The target was the protein component of ribonuclease P from Clostridia.

Target sequence: MTYNLYCIDLLQEVWGESEIIESLKKDSEFRRVYEEGRSTASSYLVLFWLKKGSDNNRFGFTVSKKVGTAVTRNKIKRRLKEIVRRWLSHLLKPGYDMVIIARPWVKSLNFYEIKQDLKKLFQEADLFTDRS

Starting nanobody, numbered sequentially along the chain: QVQLVESGGGLVQPGGSLRLSCAASGFTLSKYFMSWVRQAPGEGFEWVSSIFINGNTNDGDSAKGRFTTSRDDAKNTLYLQMSNLQPEDTGVYYCATDGFLPGDDEGDSWGQGTQVTVSS

A model of the two together, with the target as the first chain:
């Protein structure tokens, strides 16, 4: 069995799609981002971000109870995590604590629409690297 | 015990102004991401404007340039100053804690709403 560099990279990319999102854990960490950080919003999502002293990015995800049942809210949360996970390698500036809040109207969006809306907020926040 | 009470609605002519108030009791309003939301007859809810915990505001497309959201922490009250009102602004206006936030012992809350009618 013979692999070249591009085949190895492709295999790693396929299996590497499950990169792990580092999470905010304490209520105080969420509140610090809300109080000291910056924010932007759309009709569907809210994004908070705070530059910190370490290089790792961490994320909090919250879904409005008015979206629906726990099953529906977990589905939305999984979609947001999937979108962010795709950005973790080299697309995001390092060193931020971020919180993403899904508003009730997000339930009307499909995955692509959620991705485009979240991308717009990250662009407004200047969280993408200059070159990818 | 947690309560949001909107007031200040009424009948106004096109081009007119209104100031809506939302008095909160049972929780500290400034600890929450707060929003104004409206519903026209027979329509779904539409986001109007929000105020963030740090006091910054963000407006929906329908509100930009015409409406101003503010907060008086001492009175535990949220305001919506509306100007240049048009018939399409007619509806019931609600203030709300917008979504679930960590440390939210008060939960999601909406007021009963206040009617705004813009009619010639």
């Amino acid at each position: 069995m013979t692999y070249n560099l591009y085949c190895i990279d492709l295999l790693q990319e396929v299996w590497g799609e499950s990169e792990i999102i580092e999470s905010l854990k304490k209520d105080s960490e969420f509140r610090r981002v809300y109080e000291e950080g910056r924010s932007t919003a759309s009709s569907y999502l809210v994004l908070f971000w705070l530059k910190k002293g370490s290089d790792n990015n961490r994320f909090g995800f919250t879904v409005s109870k008015k979206v629906g049942t726990a099953v529906t809210r977990n589905k939305i949360k999984r979609r947001l995590k999937e979108i962010v996970r795709r950005w973790l390698s080299h697309l995001l500036k390092p060193g931020y604590d971020m919180v993403i809040i899904a508003r009730p109207w997000v339930k009307s969006l499909n995955f692509y629409e959620i991705k485009q809306d979240l991308k717009k907020l990250f662009q407004e926040a200047d969280l993408f690297t200059d070159r990818s | 015990q947690v309560q949001l009470v909107e007031s200040g609605g009424g009948l106004v002519q096109p081009g007119g102004s209104l100031r809506l108030s939302c008095a909160a009791s049972g929780f500290t309003l400034s600890k929450y991401f707060m929003s104004w939301v409206r519903q026209a007859p027979g329509e779904g809810f539409e986001w109007v404007s929000s105020i963030f915990i740090n006091g910054n505001t963000n407006d929906g497309d329908s509100a930009k340039g015409r409406f101003t959201t503010s907060r008086d922490d001492a009175k535990n009250t949220l305001y919506l100053q509306m100007s240049n009102l048009q018939p399409e602004d007619t509806g019931v206006y609600y203030c709300a804690t917008d979504g679930f936030l960590p440390g939210d012992d008060e939960g999601d809350s909406w007021g009963q709403g206040t009617q705004v009618t813009v009619s010639s």

All structures and binding outcomes described here were computed, and none was measured.

## Trial 1: position 101

Alanine in place of Leu101, in the binder's CDR3, gave a poorer predicted binder than the starting design. The leucine had only grazed Tyr34 on a target helix, and alanine made no lasting contact. Although binder Phe52 gained packing against target Ala41, the result suggested that even marginal hydrophobic cover of the tyrosine was useful. The starting design remained the reference, the best design so far.

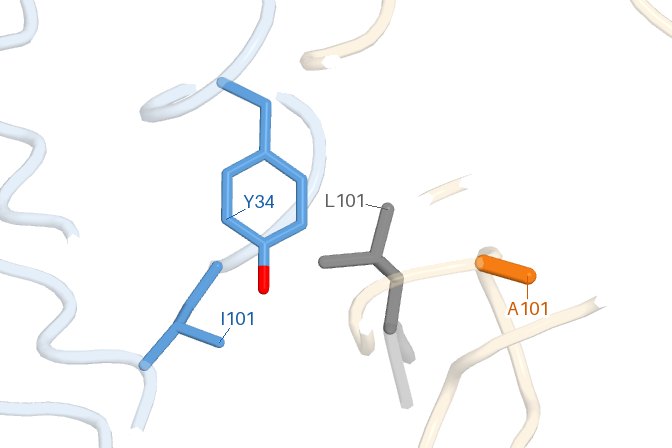
Alanine in place of binder Leu101, with target Tyr34 and Ile101; in the close-ups the old side chain is gray, the new one orange and the target's residues blue. Throughout, dashed lines are the polar contacts of just the one model drawn; a bond that most other predictions lack is treated as absent in the text.

## Trial 2: position 31

With asparagine in place of Lys31 in CDR1, the design came out ahead in the prediction and became the reference. The lysine had brushed the target's Arg31, whereas asparagine made no persistent contact, so the edit may have relieved repulsion between positive charges. The pose also shifted. Binder Phe33 moved from target Val46 to Tyr34 and Ile101, binder Phe52 took up Val46, and the framework lost packing on target Lys66 and a backbone hydrogen bond to Trp105.

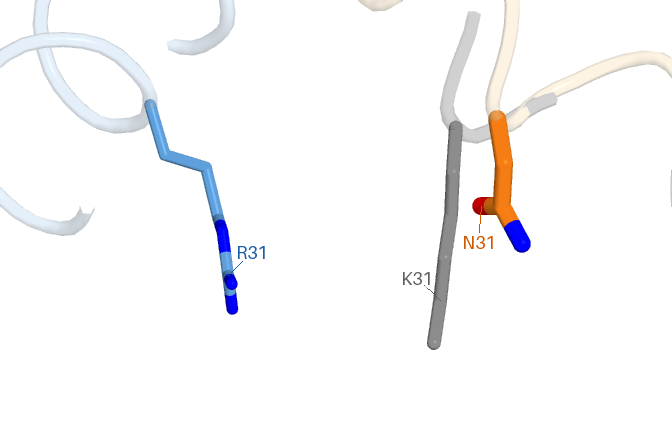
Asparagine in place of binder Lys31, with target Arg31.

## Trial 3: positions 56 and 58

Histidine in place of Asn56 and leucine in place of Asn58, both in CDR2, were together computed to be strongly unfavorable. Asn58 had hydrogen-bonded to the backbone and side chain of target Ser39 and packed against Thr40 and Ala41. Leucine, whose side chain cannot form hydrogen bonds, kept only the Ala41 contact. Histidine lost the light touch of Asn56 on target Gly37 to Ser39. New contacts in CDR3 apparently could not offset the weakened hold on this strand, and the reference stood.

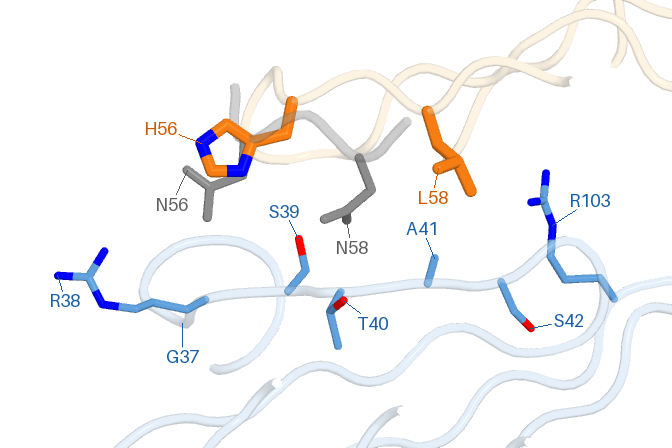
Histidine in place of binder Asn56 and leucine in place of Asn58, with target Gly37 to Ser42 and Arg103.

## Trial 4: position 100

Asparagine in place of Phe100 in CDR3 left predicted binding about level, and the reference was kept. Phenylalanine had rested against target Pro104, while asparagine only skimmed target Tyr34. Since a small polar residue did about as well, the aromatic ring was probably contributing little.

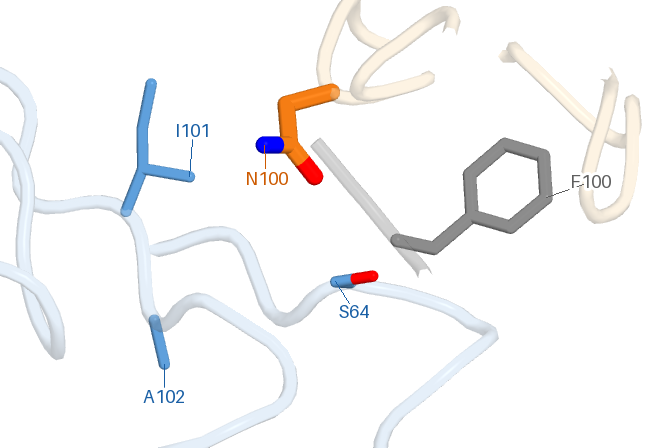
Asparagine in place of binder Phe100, with target Ser64, Ile101 and Ala102 and the old binder laid onto the new pose.

## Trial 5: positions 35, 101 and 104

Glycine in place of Ser35 in CDR1, with arginine in place of Leu101 and histidine in place of Asp104 in CDR3, was heavily disfavored by the calculation and was discarded. The variant could not be placed reliably on the target, so its contacts could not be read. Ser35 had hydrogen-bonded to target Arg103, while the other two residues had lacked stable contacts. Losing that bond and becoming more positive against a basic surface were both plausible causes.

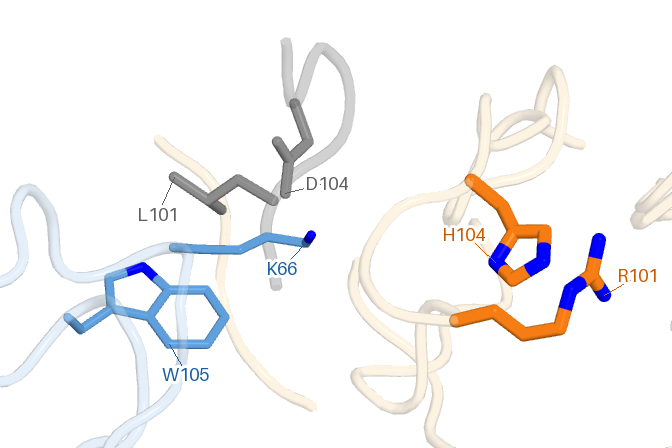
Arginine in place of binder Leu101 and histidine in place of Asp104, with target Lys66 and Trp105 and the variant laid onto the earlier design's pose.

## Trial 6: positions 100 and 104

Leucine in place of Phe100 and glutamate in place of Asp104 produced a better predicted binder, and both were carried forward. Where phenylalanine had lain against target Pro104, leucine packed against Ile101 and Arg103 on a target strand. Residue 104 of the binder kept its charge and still had no regular partner. A better fit of the branched aliphatic side chain was the likelier explanation, although the edits were not tested apart.

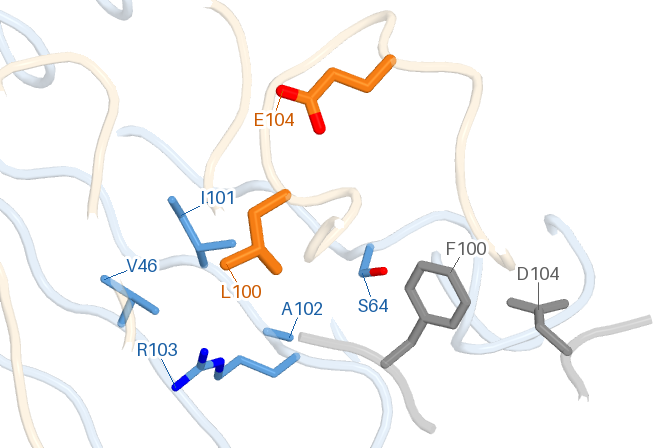
Leucine in place of binder Phe100 and glutamate in place of Asp104, with target Val46, Ser64 and Ile101 to Arg103 and the old binder laid onto the new pose.

## Trial 7: positions 52, 103 and 108

Tyrosine in place of Phe52 in CDR2, with serine in place of Gly103 and glutamate in place of Asp108 in CDR3, came out far behind in the prediction. The pose shifted, and tyrosine hydrogen-bonded to target Ser39 but lost the phenylalanine's packing on Val46 and Phe48. Serine bonded to target Asp27, and glutamate to Ser64 and the Lys65 backbone. Meanwhile, binder Asn54 and Asn58 lost their bonds to the target backbone at Tyr34 and Ser39. The new polar contacts seemed a poor exchange for the CDR2 fit, and the reference was unchanged.

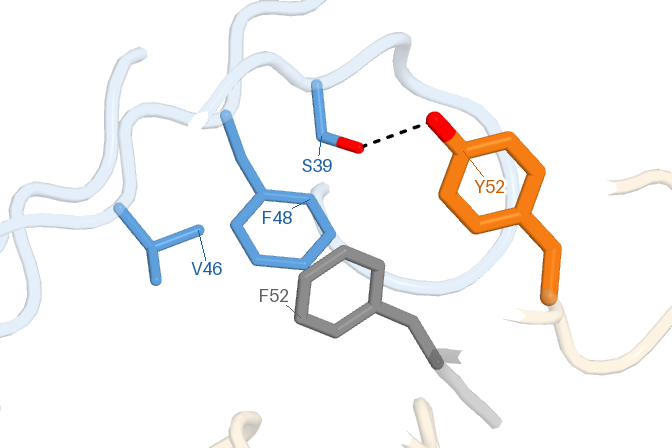
Tyrosine in place of binder Phe52, with target Ser39, Val46 and Phe48.

## Trial 8: positions 56 and 105

The calculation favored glutamine in place of Asn56 combined with proline in place of Asp105, and this design became the reference. Asn56 had scarcely reached the target. Glutamine, one methylene longer, hydrogen-bonded to the backbone of target Gly37 and Ser39 and to the Ser39 side chain, and packed against Arg38. Binder Ile53 also gained packing on target Tyr34. Proline, in CDR3, gave up a faint contact with target Lys65. The contacts pointed to the amide's longer reach, though stiffening of CDR3 may have helped.

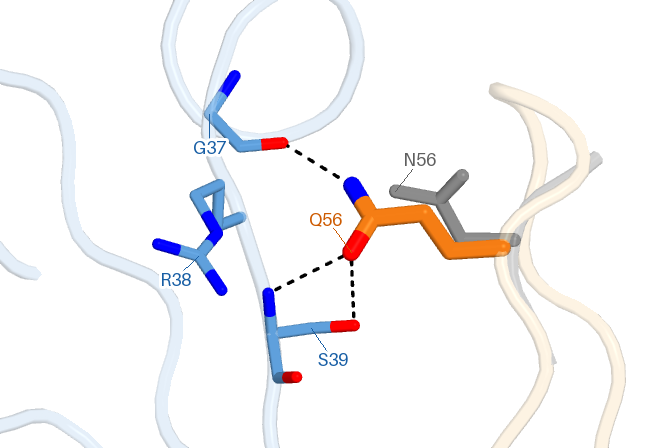
Glutamine in place of binder Asn56, with target Gly37, Arg38 and Ser39.

## Trial 9: positions 99 and 103

Alanine in place of Gly99 and serine in place of Gly103 made a much poorer predicted binder, and neither was kept. The backbone of Gly99 had bonded to target Ser64 and Lys65, whereas that of alanine bonded to Thr62. The pose moved, taking binder Phe33 off target Tyr34 and Ile101. As in trial 7, the new serine engaged target Asp27, so it may have drawn the binder out of position both times. Alternatively, CDR3 may have needed backbone conformations that come easily only to glycine.

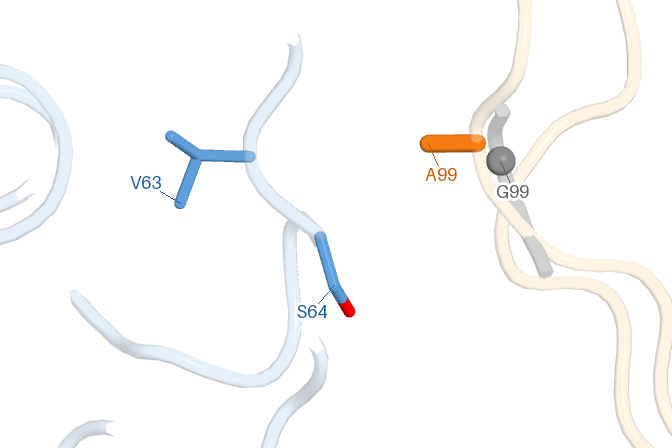
Alanine in place of binder Gly99, with target Val63 and Ser64 and the old binder laid onto the new pose.

## Trial 10: positions 58 and 101

Glutamine in place of Asn58, paired with serine in place of Leu101, was computed to be unfavorable, so the reference stood. Glutamine preserved most of the asparagine's contacts, though its bond to the target backbone went to Ser39 instead of Ala41. Serine lost the packing that Leu101 now made on target Tyr34, and binder Ile53 also left that ring. In keeping with trial 1, uncovering the tyrosine was the more probable cost.

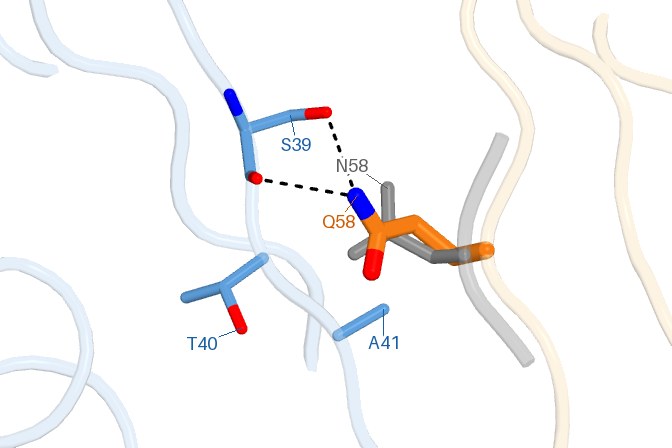
Glutamine in place of binder Asn58, with target Ser39, Thr40 and Ala41.

## Trial 11: positions 52, 98 and 108

Tyrosine in place of Phe52, glutamate in place of Asp98 and glutamate in place of Asp108 came out ahead in the prediction, and all three entered the reference. This time tyrosine stayed on target Val46 and Phe48 and lost the contact with Ser39. Glu98, in CDR3, retained the aspartate's salt bridge to target Arg103 and its backbone bond to Ser64, while residue 108 remained unengaged. These contacts did not explain the gain. The result did show that Tyr52 and Glu108 could be accommodated, which strengthened the suspicion of binder Ser103 in trial 7.

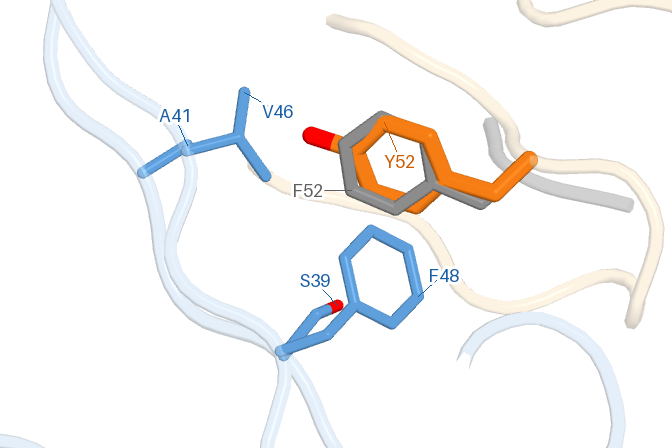
Tyrosine in place of binder Phe52, with target Ser39, Ala41, Val46 and Phe48.

## Trial 12: position 104

Tryptophan in place of Glu104 was disfavored by the calculation and was not retained. Glutamate had lain at the edge of target Lys65, and tryptophan made only glancing contact with target Arg31. Binder Thr97, Glu98 and Gly99 lost backbone hydrogen bonds to target Ser64, Lys65 and Lys66. The bulky ring may have distorted CDR3, and the edit also removed a negative charge near basic residues.

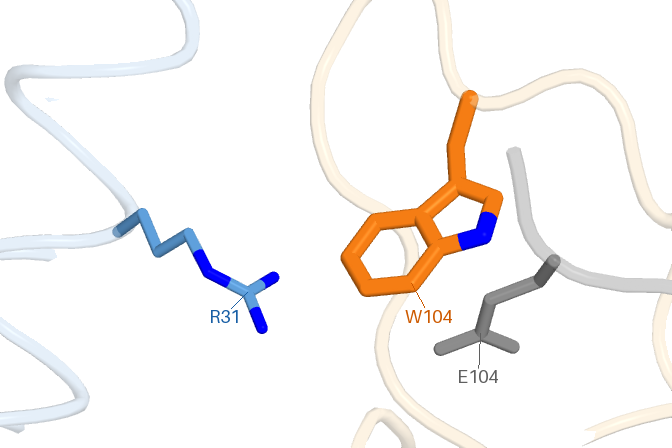
Tryptophan in place of binder Glu104, with target Arg31 and the old binder laid onto the new pose.

## Trial 13: positions 97, 99 and 105

With tryptophan in place of Thr97, leucine in place of Gly99 and tyrosine in place of Pro105, the design fell far behind the reference in the prediction and was set aside. Thr97 had hydrogen-bonded to target Lys66, and Gly99 had paired backbone to backbone with Lys65. Tryptophan found no stable partner, while leucine and tyrosine merely grazed target Thr62 and Lys65, respectively. CDR3 gained packing on target Phe30 but lost contacts with Ser64, suggesting that the larger side chains kept it from lying closely against that stretch.

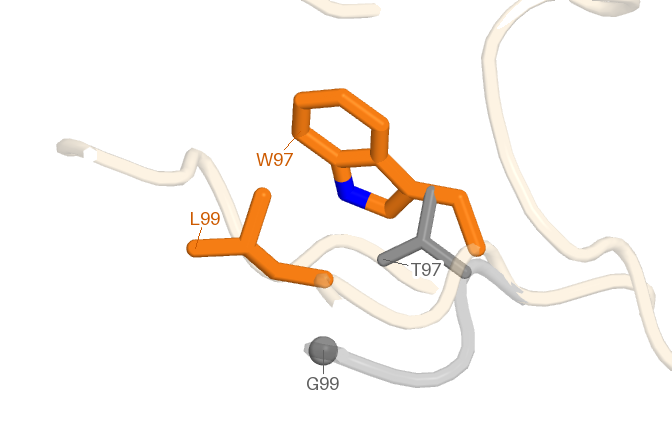
Tryptophan in place of binder Thr97 and leucine in place of Gly99, with the old binder laid onto the new pose and no target residue near enough to draw.

## Trial 14: positions 56 and 58

Asparagine in place of Gln56 and methionine in place of Asn58 were computed to be highly unfavorable, leaving the reference as it was. The shorter amide lost the glutamine's hold on target Gly37 to Ser39. Methionine packed along target Ser39 to Ala41 but lacked the hydrogen bond to Ser39, and binder Asn54 lost its bond to target Gly37. As in trial 3, nonpolar packing appeared unable to substitute for hydrogen bonding along this strand.

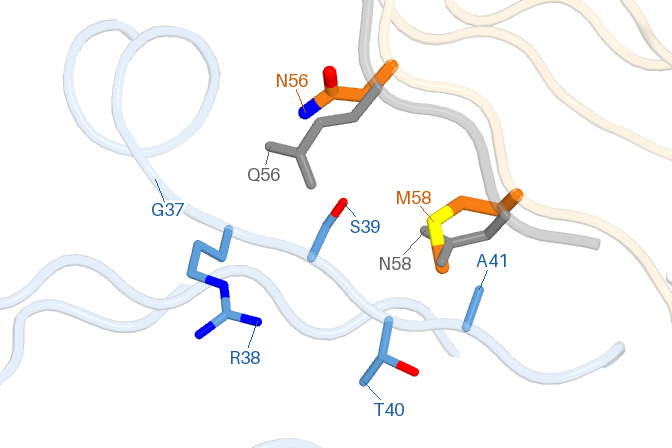
Asparagine in place of binder Gln56 and methionine in place of Asn58, with target Gly37 to Ala41.

## Trial 15: positions 56 and 108

Arginine in place of Gln56, together with aspartate in place of Glu108, gave a far poorer predicted binder, and neither edit was adopted. Arginine kept the bond to the target's Gly37 backbone, but lost those to Ser39 and brought a positive charge close to Arg38. In the shifted pose, Asp108 contacted target Ser64 and Lys66, while binder Phe33 left target Tyr34 and Phe48. Because earlier references had carried Asp108, the arginine was the likelier cause.

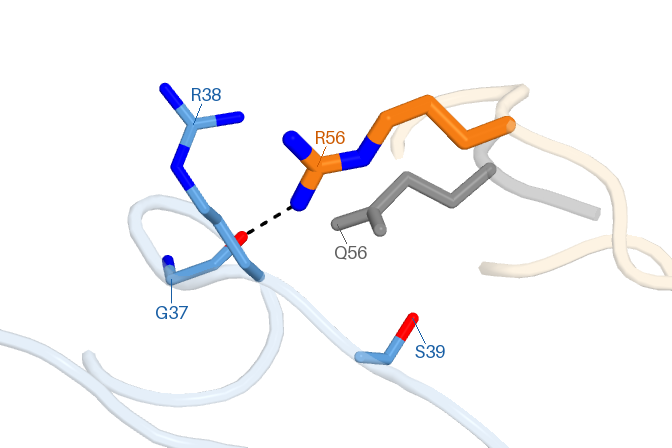
Arginine in place of binder Gln56, with target Gly37, Arg38 and Ser39.

## The best design and the target's preferences

The design from trial 11 was the best overall, a far better predicted binder than the start, with a confidently modelled interface. It carried the new residues Asn31, Tyr52, Gln56, Glu98, Leu100, Glu104, Pro105 and Glu108.

Final sequence: QVQLVESGGGLVQPGGSLRLSCAASGFTLSNYFMSWVRQAPGEGFEWVSSIYINGQTNDGDSAKGRFTTSRDDAKNTLYLQMSNLQPEDTGVYYCATEGLLPGEPEGESWGQGTQVTVSS

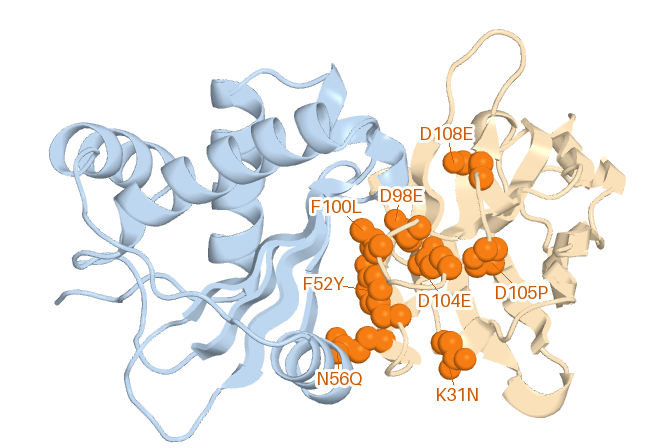
The final complex, with the target in pale blue, the binder in pale orange and the side chains that differ from the start as orange spheres.

The predictions favored amides along the target's Gly37 to Ala41, supplied by binder Asn54, Gln56 and Asn58. Beside them, the hydrophobic surface of target Tyr34, Val46, Phe48 and Ile101 suited aromatic residues at binder positions 33 and 52 and aliphatic ones at 53, 100 and 101. Target Arg103 was met by an acid at binder position 98 and the hydroxyl of Ser50. Small residues at binder positions 97 and 99 accompanied backbone bonding to target Ser64 to Lys66. Framework Val37 and Trp47, which were never varied, packed on target Trp105 and the region around Ser42, respectively.

The calculation disfavored designs with positive charge near target Arg31 or Arg38, a nonpolar residue at binder position 58, a small one at 101, bulk at 97 or 104, or replacement of Gly99 or Gly103. Most of these edits were tested only in combination, so their individual effects remained inferences. Overall, the predictions favored preserving the CDR2 hydrogen bonds, the cover on target Tyr34 and the close fit of CDR3 over gaining new contacts elsewhere.